Nanobody mutations at a site on a CatB-related O-acetyltransferase

A lysine projects from a strand of the CatB-related O-acetyltransferase of Enterocloster lavalensis, in a site that also includes arginines, several valines and a loop tryptophan. A nanobody is modelled against this site. All structures and outcomes here are computed, and none rests on a binding measurement.

Target sequence: MNNDTVPYGKVTIGNDVWIGQYAVILPSCKHIGDGAVIGAGSIVTKDVPDYAVVVGNPAKIRKYRYTEEQIQQIKATRWWDWDVEYLKKNASALSDLELLLALSSQKHPE

Starting nanobody sequence: EVQLVESGGGLVQPGGSLRLSCAASGFILSLADIAWFRQAPGKEREGVSGIDAKDGSTYYADSVKGRFTISSDNAKNTVYLQMNSLRPEDTAVYYCARMMFVDSDYLSPLDAKYWGKGTLVTVSS

Predicted starting complex, target first:
Amino acid sequence: MNNDTVPYGKVTIGNDVWIGQYAVILPSCKHIGDGAVIGAGSIVTKDVPDYAVVVGNPAKIRKYRYTEEQIQQIKATRWWDWDVEYLKKNASALSDLELLLALSSQKHPE
Amino acid sequence: EVQLVESGGGLVQPGGSLRLSCAASGFILSLADIAWFRQAPGKEREGVSGIDAKDGSTYYADSVKGRFTISSDNAKNTVYLQMNSLRPEDTAVYYCARMMFVDSDYLSPLDAKYWGKGTLVTVSS
């Protein structure tokens, strides 16, 4: 028996993803990157890059949440390597750039 | 905590002007998307105007283009809506919202993250 439990096959969804109301993710989408935003009512047919905002039917990239430099700062935190319990306590940081960068500059468990 | 406080509403005659303010706290405006929505009695909340404070791109509903101007003052963490040539049809409670995004062709209340409590604008002779 197939192990797929999602209606549209297997998809990986990153952290801090916003999926708008009435959005549809088609089986052709295999990955939705960290920080992605899918606008309400959008039909996602392809992978969504990290921090991309996609809208429409078919959904297309309209913009990125942050500049390339800011995205590089976020990636430099390597927040995906941080201790899970620490991340749970500080989950709001994954949607707040300044808080994330401040926590990254502090000593934190990994 | 995120707060959005609208001000500047009031009673004005047709053809008049008002400037609404949305004072933001709990986040950095220059990294955010902000929009104005309005809700007239018996109607659904509709998008009026939005701004991506990061790059200055804006949205205007067709019904307000050329009459309303959205702007931001990042130093004051405040977004403004200058409303000129007001009509009775502009009568509504105006809400400021922090958006997940603002796009030049699209603005939906379903994409709002946080809402202010609103300020009433009445356009009547």

Numbering runs sequentially along each chain and follows no antibody scheme. Every mutation is in the nanobody, and each variant is built on and compared with the current lead, initially the starting design.

What happens on changing aspartate 105 to phenylalanine in CDR3?

Result: The calculation is indifferent, and the lead stays. A salt bridge to target Arg62 gives way to a glancing contact, so this charge pair appears dispensable.

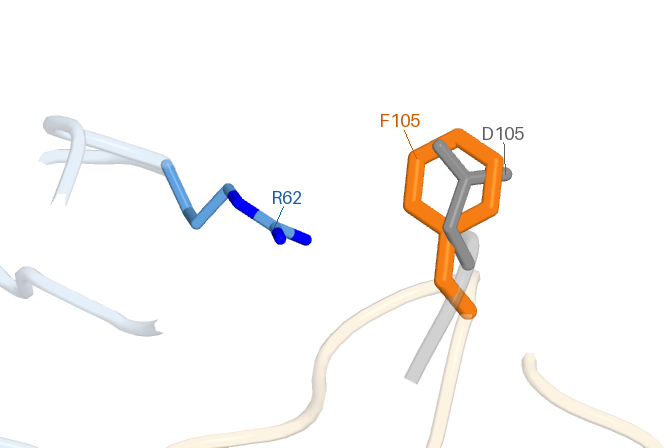
Aspartate 105 to phenylalanine beside target Arg62, with the old side chain gray, the new one orange and the target blue. Throughout, dashed lines are the polar contacts of just the one model drawn; only those that persist from model to model count as bonds in the text.

How does aspartate 52 to tryptophan fare in CDR2?

Result: It is disfavored by the calculation. Asp52 forms a salt bridge with target Lys63, whereas the variant cannot be placed reliably. Lost charge, added bulk or both may be responsible.

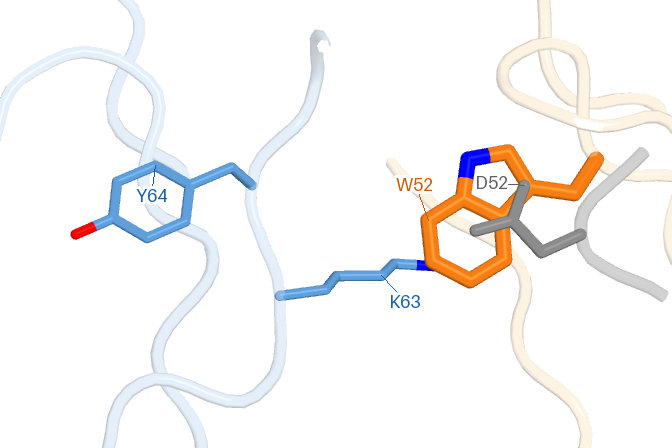
Aspartate 52 to tryptophan, with target Lys63 and Tyr64.

What if phenylalanine 101 to leucine is combined with aspartate 111 to leucine, both in CDR3?

Result: The pair is strongly disfavored. In the lead, Phe101 rests against target Val37, Gly39, Val53 and Val55, while Asp111 hydrogen-bonds to the backbone of target Ala40. The variant has no dependable binding geometry, and the two effects cannot be separated here.

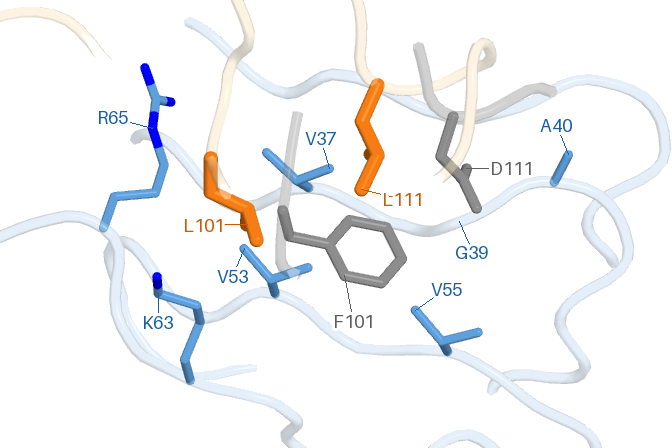
Phenylalanine 101 to leucine and aspartate 111 to leucine, with target residues including Val37, Ala40, Val53 and Val55.

What follows from tyrosine 106 to tryptophan in CDR3?

Result: Neither residue is preferred, so tyrosine stays. Tryptophan keeps the contact with target Val55 but loses the hydrogen bond to the target's Ala40 backbone, suggesting that this bond adds little.

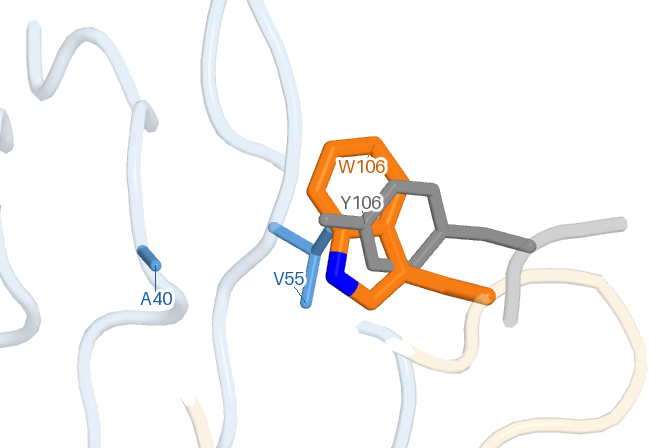
Tyrosine 106 to tryptophan, with target Ala40 and Val55.

How does aspartate 52 to asparagine compare with the lead?

Result: The calculation disfavors it. The salt bridge to target Lys63 is no longer possible, and the nanobody's placement becomes uncertain. Asparagine is nearly the size of aspartate but neutral, so lost charge could explain both this outcome and that of tryptophan.

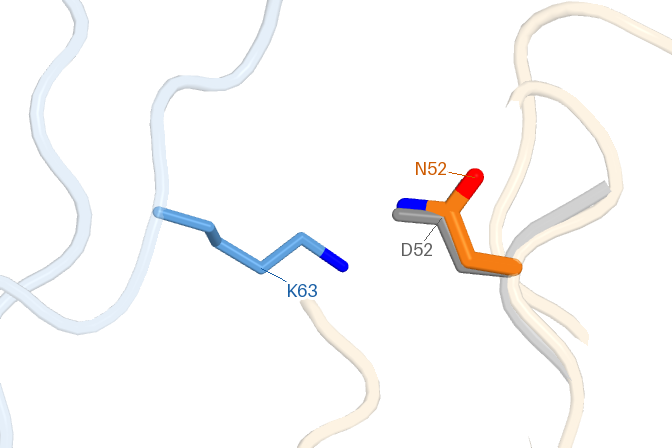
Aspartate 52 to asparagine, overlaid on the earlier design's pose beside target Lys63.

What comes of isoleucine 28 to serine in CDR1 together with methionine 100 to phenylalanine in CDR3?

Result: This variant is favored and becomes the current lead. Ile28 lies against target Glu98, whereas Ser28 only grazes target Asp96. Met100 touches target Trp18 and Val37, and Phe100 keeps just Trp18. Elsewhere, nanobody Arg98 gains a hydrogen bond to the backbone of target Ser95, and nanobody Lys113 also bonds to that serine. Neither mutation can be credited alone.

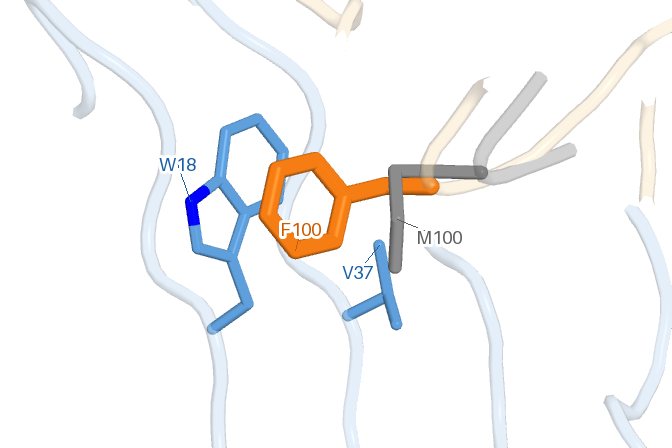
Methionine 100 to phenylalanine, with target Trp18 and Val37.

What is the effect of aspartate 33 to glutamate in CDR1?

Result: The calculation favors it, and it is carried forward. Both acids form a salt bridge with target Lys63, but the longer glutamate may reach it more comfortably. Nanobody Lys54 also gains a hydrogen bond to the backbone of target Arg65, while nanobody Asp103 loses its packing against target Arg62 but keeps their salt bridge.

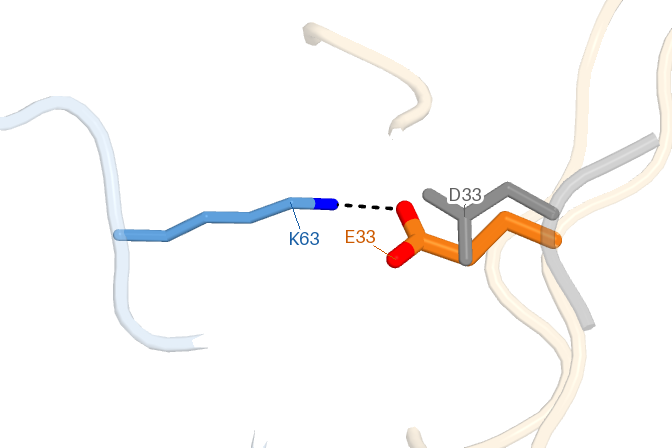
Aspartate 33 to glutamate, with target Lys63.

How does aspartate 111 to serine fare?

Result: It is strongly disfavored. In the current lead, Asp111 touches target Trp18 and hydrogen-bonds to the target's Ala40 backbone. With serine, no reliable complex emerges. A carboxylate of this reach may be needed, which would also fit the earlier variant carrying leucine here.

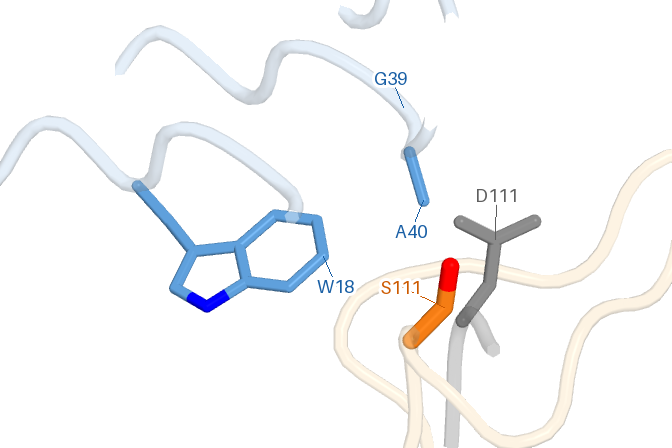
Aspartate 111 to serine, with target Trp18, Gly39 and Ala40.

What about aspartate 52 to glutamine, paired with leucine 110 to isoleucine in CDR3?

Result: The calculation strongly disfavors the combination. Asp52 pairs with target Lys63 and Leu110 nestles against target Tyr22 and Ala40, but the variant's contacts are uncertain. Losing the acid fits the other position 52 outcomes, while the share due to isoleucine's different branching is unknown.

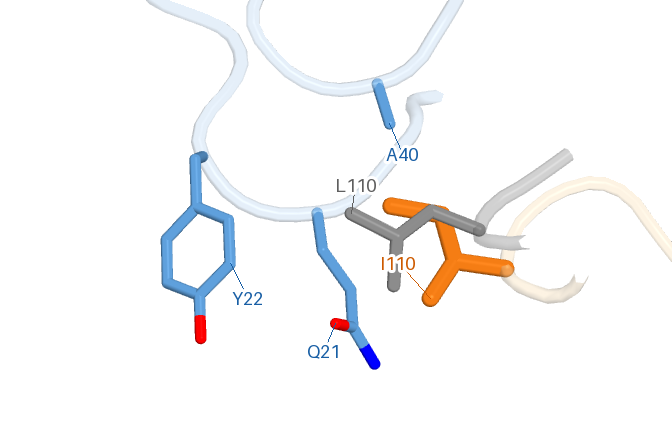
Leucine 110 to isoleucine, with target Gln21, Tyr22 and Ala40.

What happens with valine 102 to aspartate plus leucine 110 to asparagine, both in CDR3?

Result: This variant is heavily disfavored. The lead has a backbone hydrogen bond between its Val102 and target Lys63, as well as the packing of its Leu110, whereas the variant finds no convincing position. Making both hydrophobic residues polar may disturb packing or loop shape, though neither mutation is tested alone.

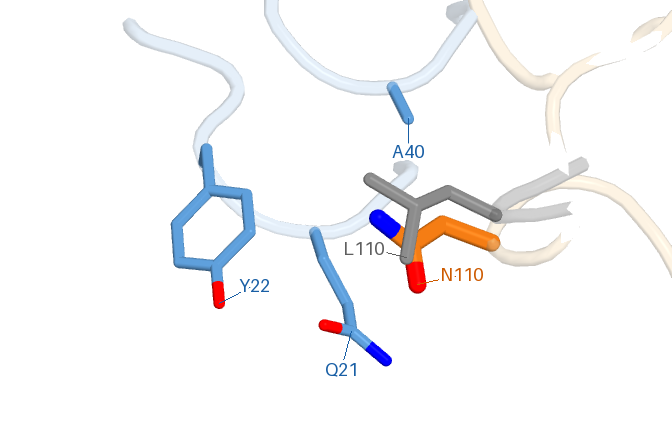
Leucine 110 to asparagine, overlaid on the earlier design's pose with target Gln21, Tyr22 and Ala40.

What does tyrosine 106 to glycine do?

Result: The variant comes out about level, and the lead is unchanged. Tyrosine leans on target Val55, while glycine makes no lasting contact, so the ring seems to contribute little.

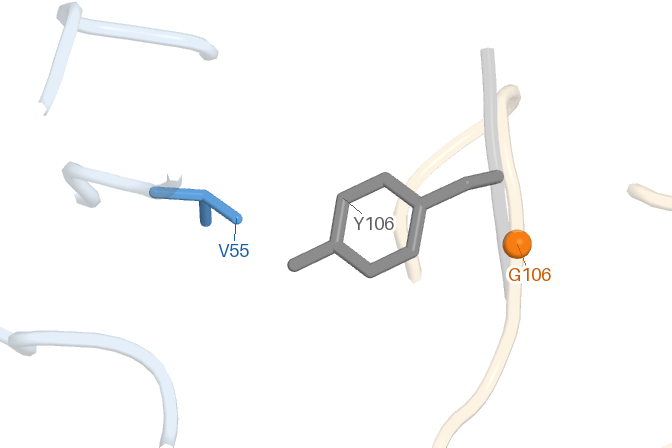
Tyrosine 106 to glycine, with target Val55.

How does the calculation treat serine 30 to tryptophan in CDR1?

Result: The mutation is disfavored. Both residues merely brush target Glu98, so the contacts do not explain the difference.

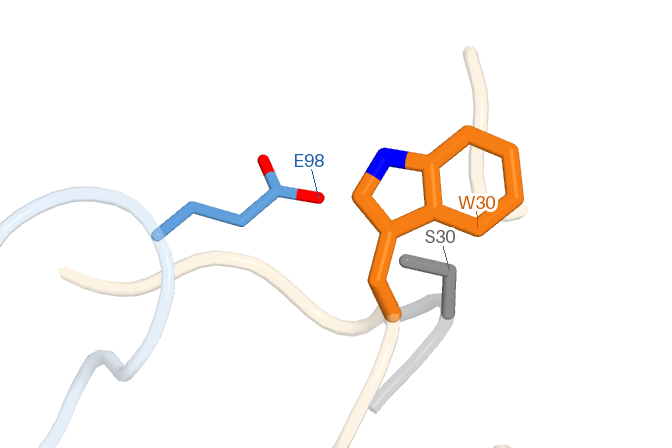
Serine 30 to tryptophan, with target Glu98.

What does tyrosine 106 to tryptophan do in the current lead?

Result: Again the calculation has no preference, and tyrosine remains. Either ring lies against target Val55, consistent with a tolerant position.

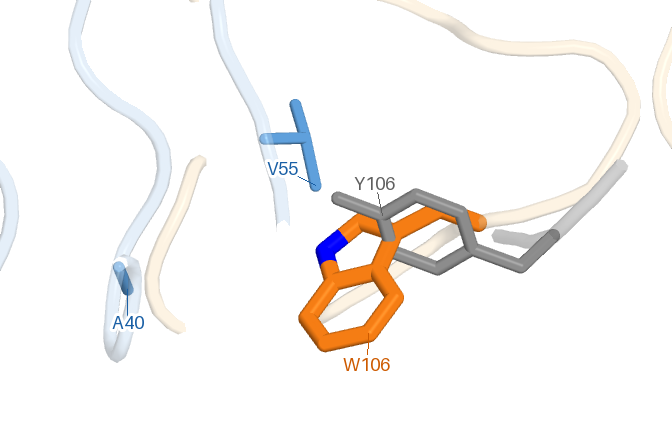
Tyrosine 106 to tryptophan, beside target Ala40 and Val55.

What follows from aspartate 103 to leucine in CDR3?

Result: Leucine is favored, and this variant takes over as the current lead. The salt bridge to target Arg62 is replaced by packing against target Arg62 and Lys63. Both have long hydrocarbon stems beneath their charged tips, which plausibly suit leucine. The gain comes even though nanobody Lys54 loses its bond to the target's Arg65 backbone and sits near the like charge of target Lys63.

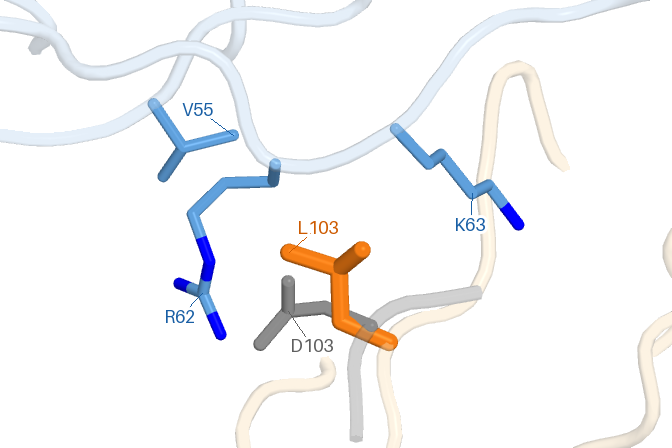
Aspartate 103 to leucine, with target Val55, Arg62 and Lys63.

How does phenylalanine 101 to methionine fare?

Result: The calculation disfavors it. Methionine still reaches target Val53 and Val55 but loses Val37 and Gly39. A flexible chain probably covers this nonpolar patch less well than a broad ring.

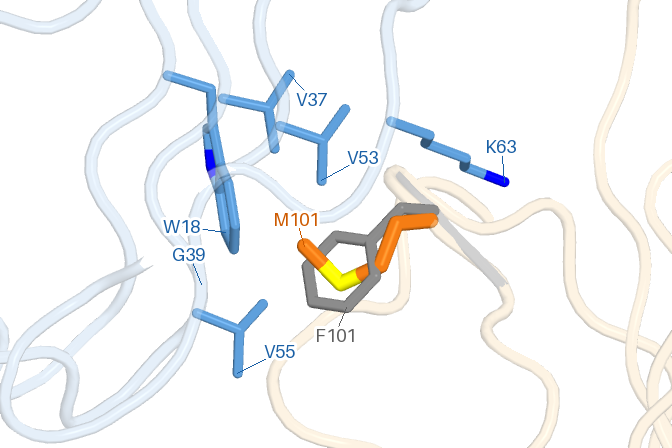
Phenylalanine 101 to methionine, with target residues including Val37, Gly39, Val53 and Val55.

And what of phenylalanine 101 to leucine on its own?

Result: It is also disfavored. Leucine keeps target Val37 and Val53 but loses Gly39 and Val55, although nanobody Tyr106 regains its hydrogen bond to the target's Ala40 backbone. As with methionine, hydrophobicity without the ring's coverage appears insufficient.

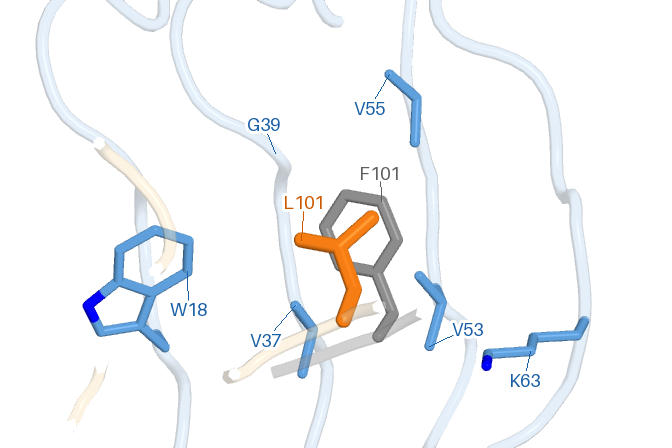
Phenylalanine 101 to leucine, with target residues including Val37, Gly39, Val53 and Val55.

What is the effect of phenylalanine 100 to methionine, which restores the starting residue?

Result: The two are about equal, and phenylalanine stays. Methionine keeps target Trp18 and adds target Val37, while nanobody Asp111 loses its contact with that tryptophan. This hints that the earlier paired gain owes more to Ser28, although the lead has changed since.

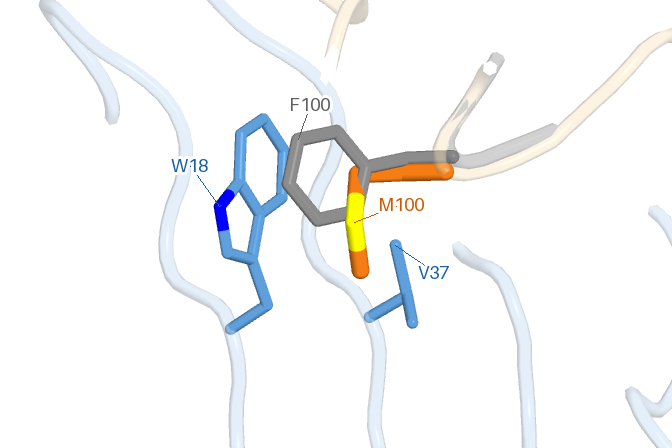
Phenylalanine 100 to methionine, with target Trp18 and Val37.

What happens on changing arginine 98 to proline in CDR3?

Result: The calculation sees little difference, and arginine is retained. The hydrogen bond to the backbone of target Ser95 disappears and proline makes no persistent contact, so that bond seems optional.

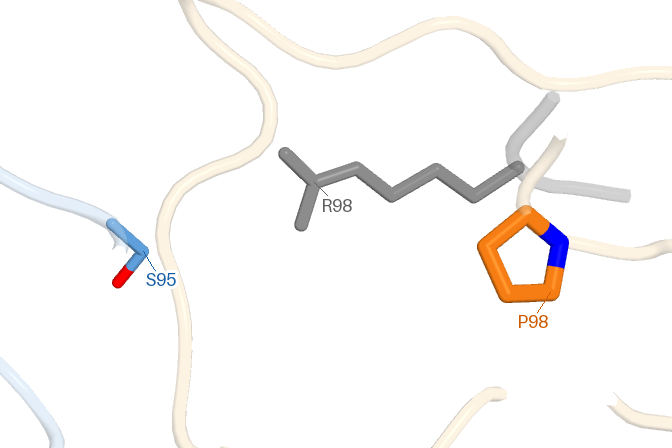
Arginine 98 to proline, with target Ser95.

The best design overall carries isoleucine 28 to serine, aspartate 33 to glutamate, methionine 100 to phenylalanine and aspartate 103 to leucine. The calculation strongly favors it over the start, and its interface is predicted with moderate confidence.

Final nanobody sequence: EVQLVESGGGLVQPGGSLRLSCAASGFSLSLAEIAWFRQAPGKEREGVSGIDAKDGSTYYADSVKGRFTISSDNAKNTVYLQMNSLRPEDTAVYYCARMFFVLSDYLSPLDAKYWGKGTLVTVSS

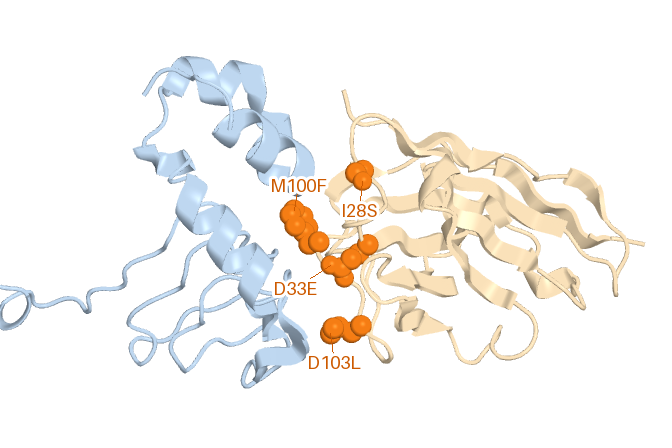
The whole final complex, with the target pale blue, the nanobody pale orange and the side chains that differ from the start as orange spheres.

Against this target, the predictions favor a nanobody that meets target Lys63 with acids, namely aspartate at 52 and glutamate at 33. They also favor nanobody Phe101 across the target's valine patch, nanobody Asp111 at the backbone of target Ala40, and nanobody Leu103 against target Arg62 and Lys63. Keeping the nanobody's Val102 and Leu110 is prudent, though that evidence comes only from paired mutations.

Nanobody positions 98, 100, 105 and 106 tolerate the substitutions tried, so a modelled salt bridge or hydrogen bond is not always an important one. The predictions argue against a neutral residue at 52, a smaller nonaromatic side chain at 101, loss of the acid at 111 and tryptophan at 30.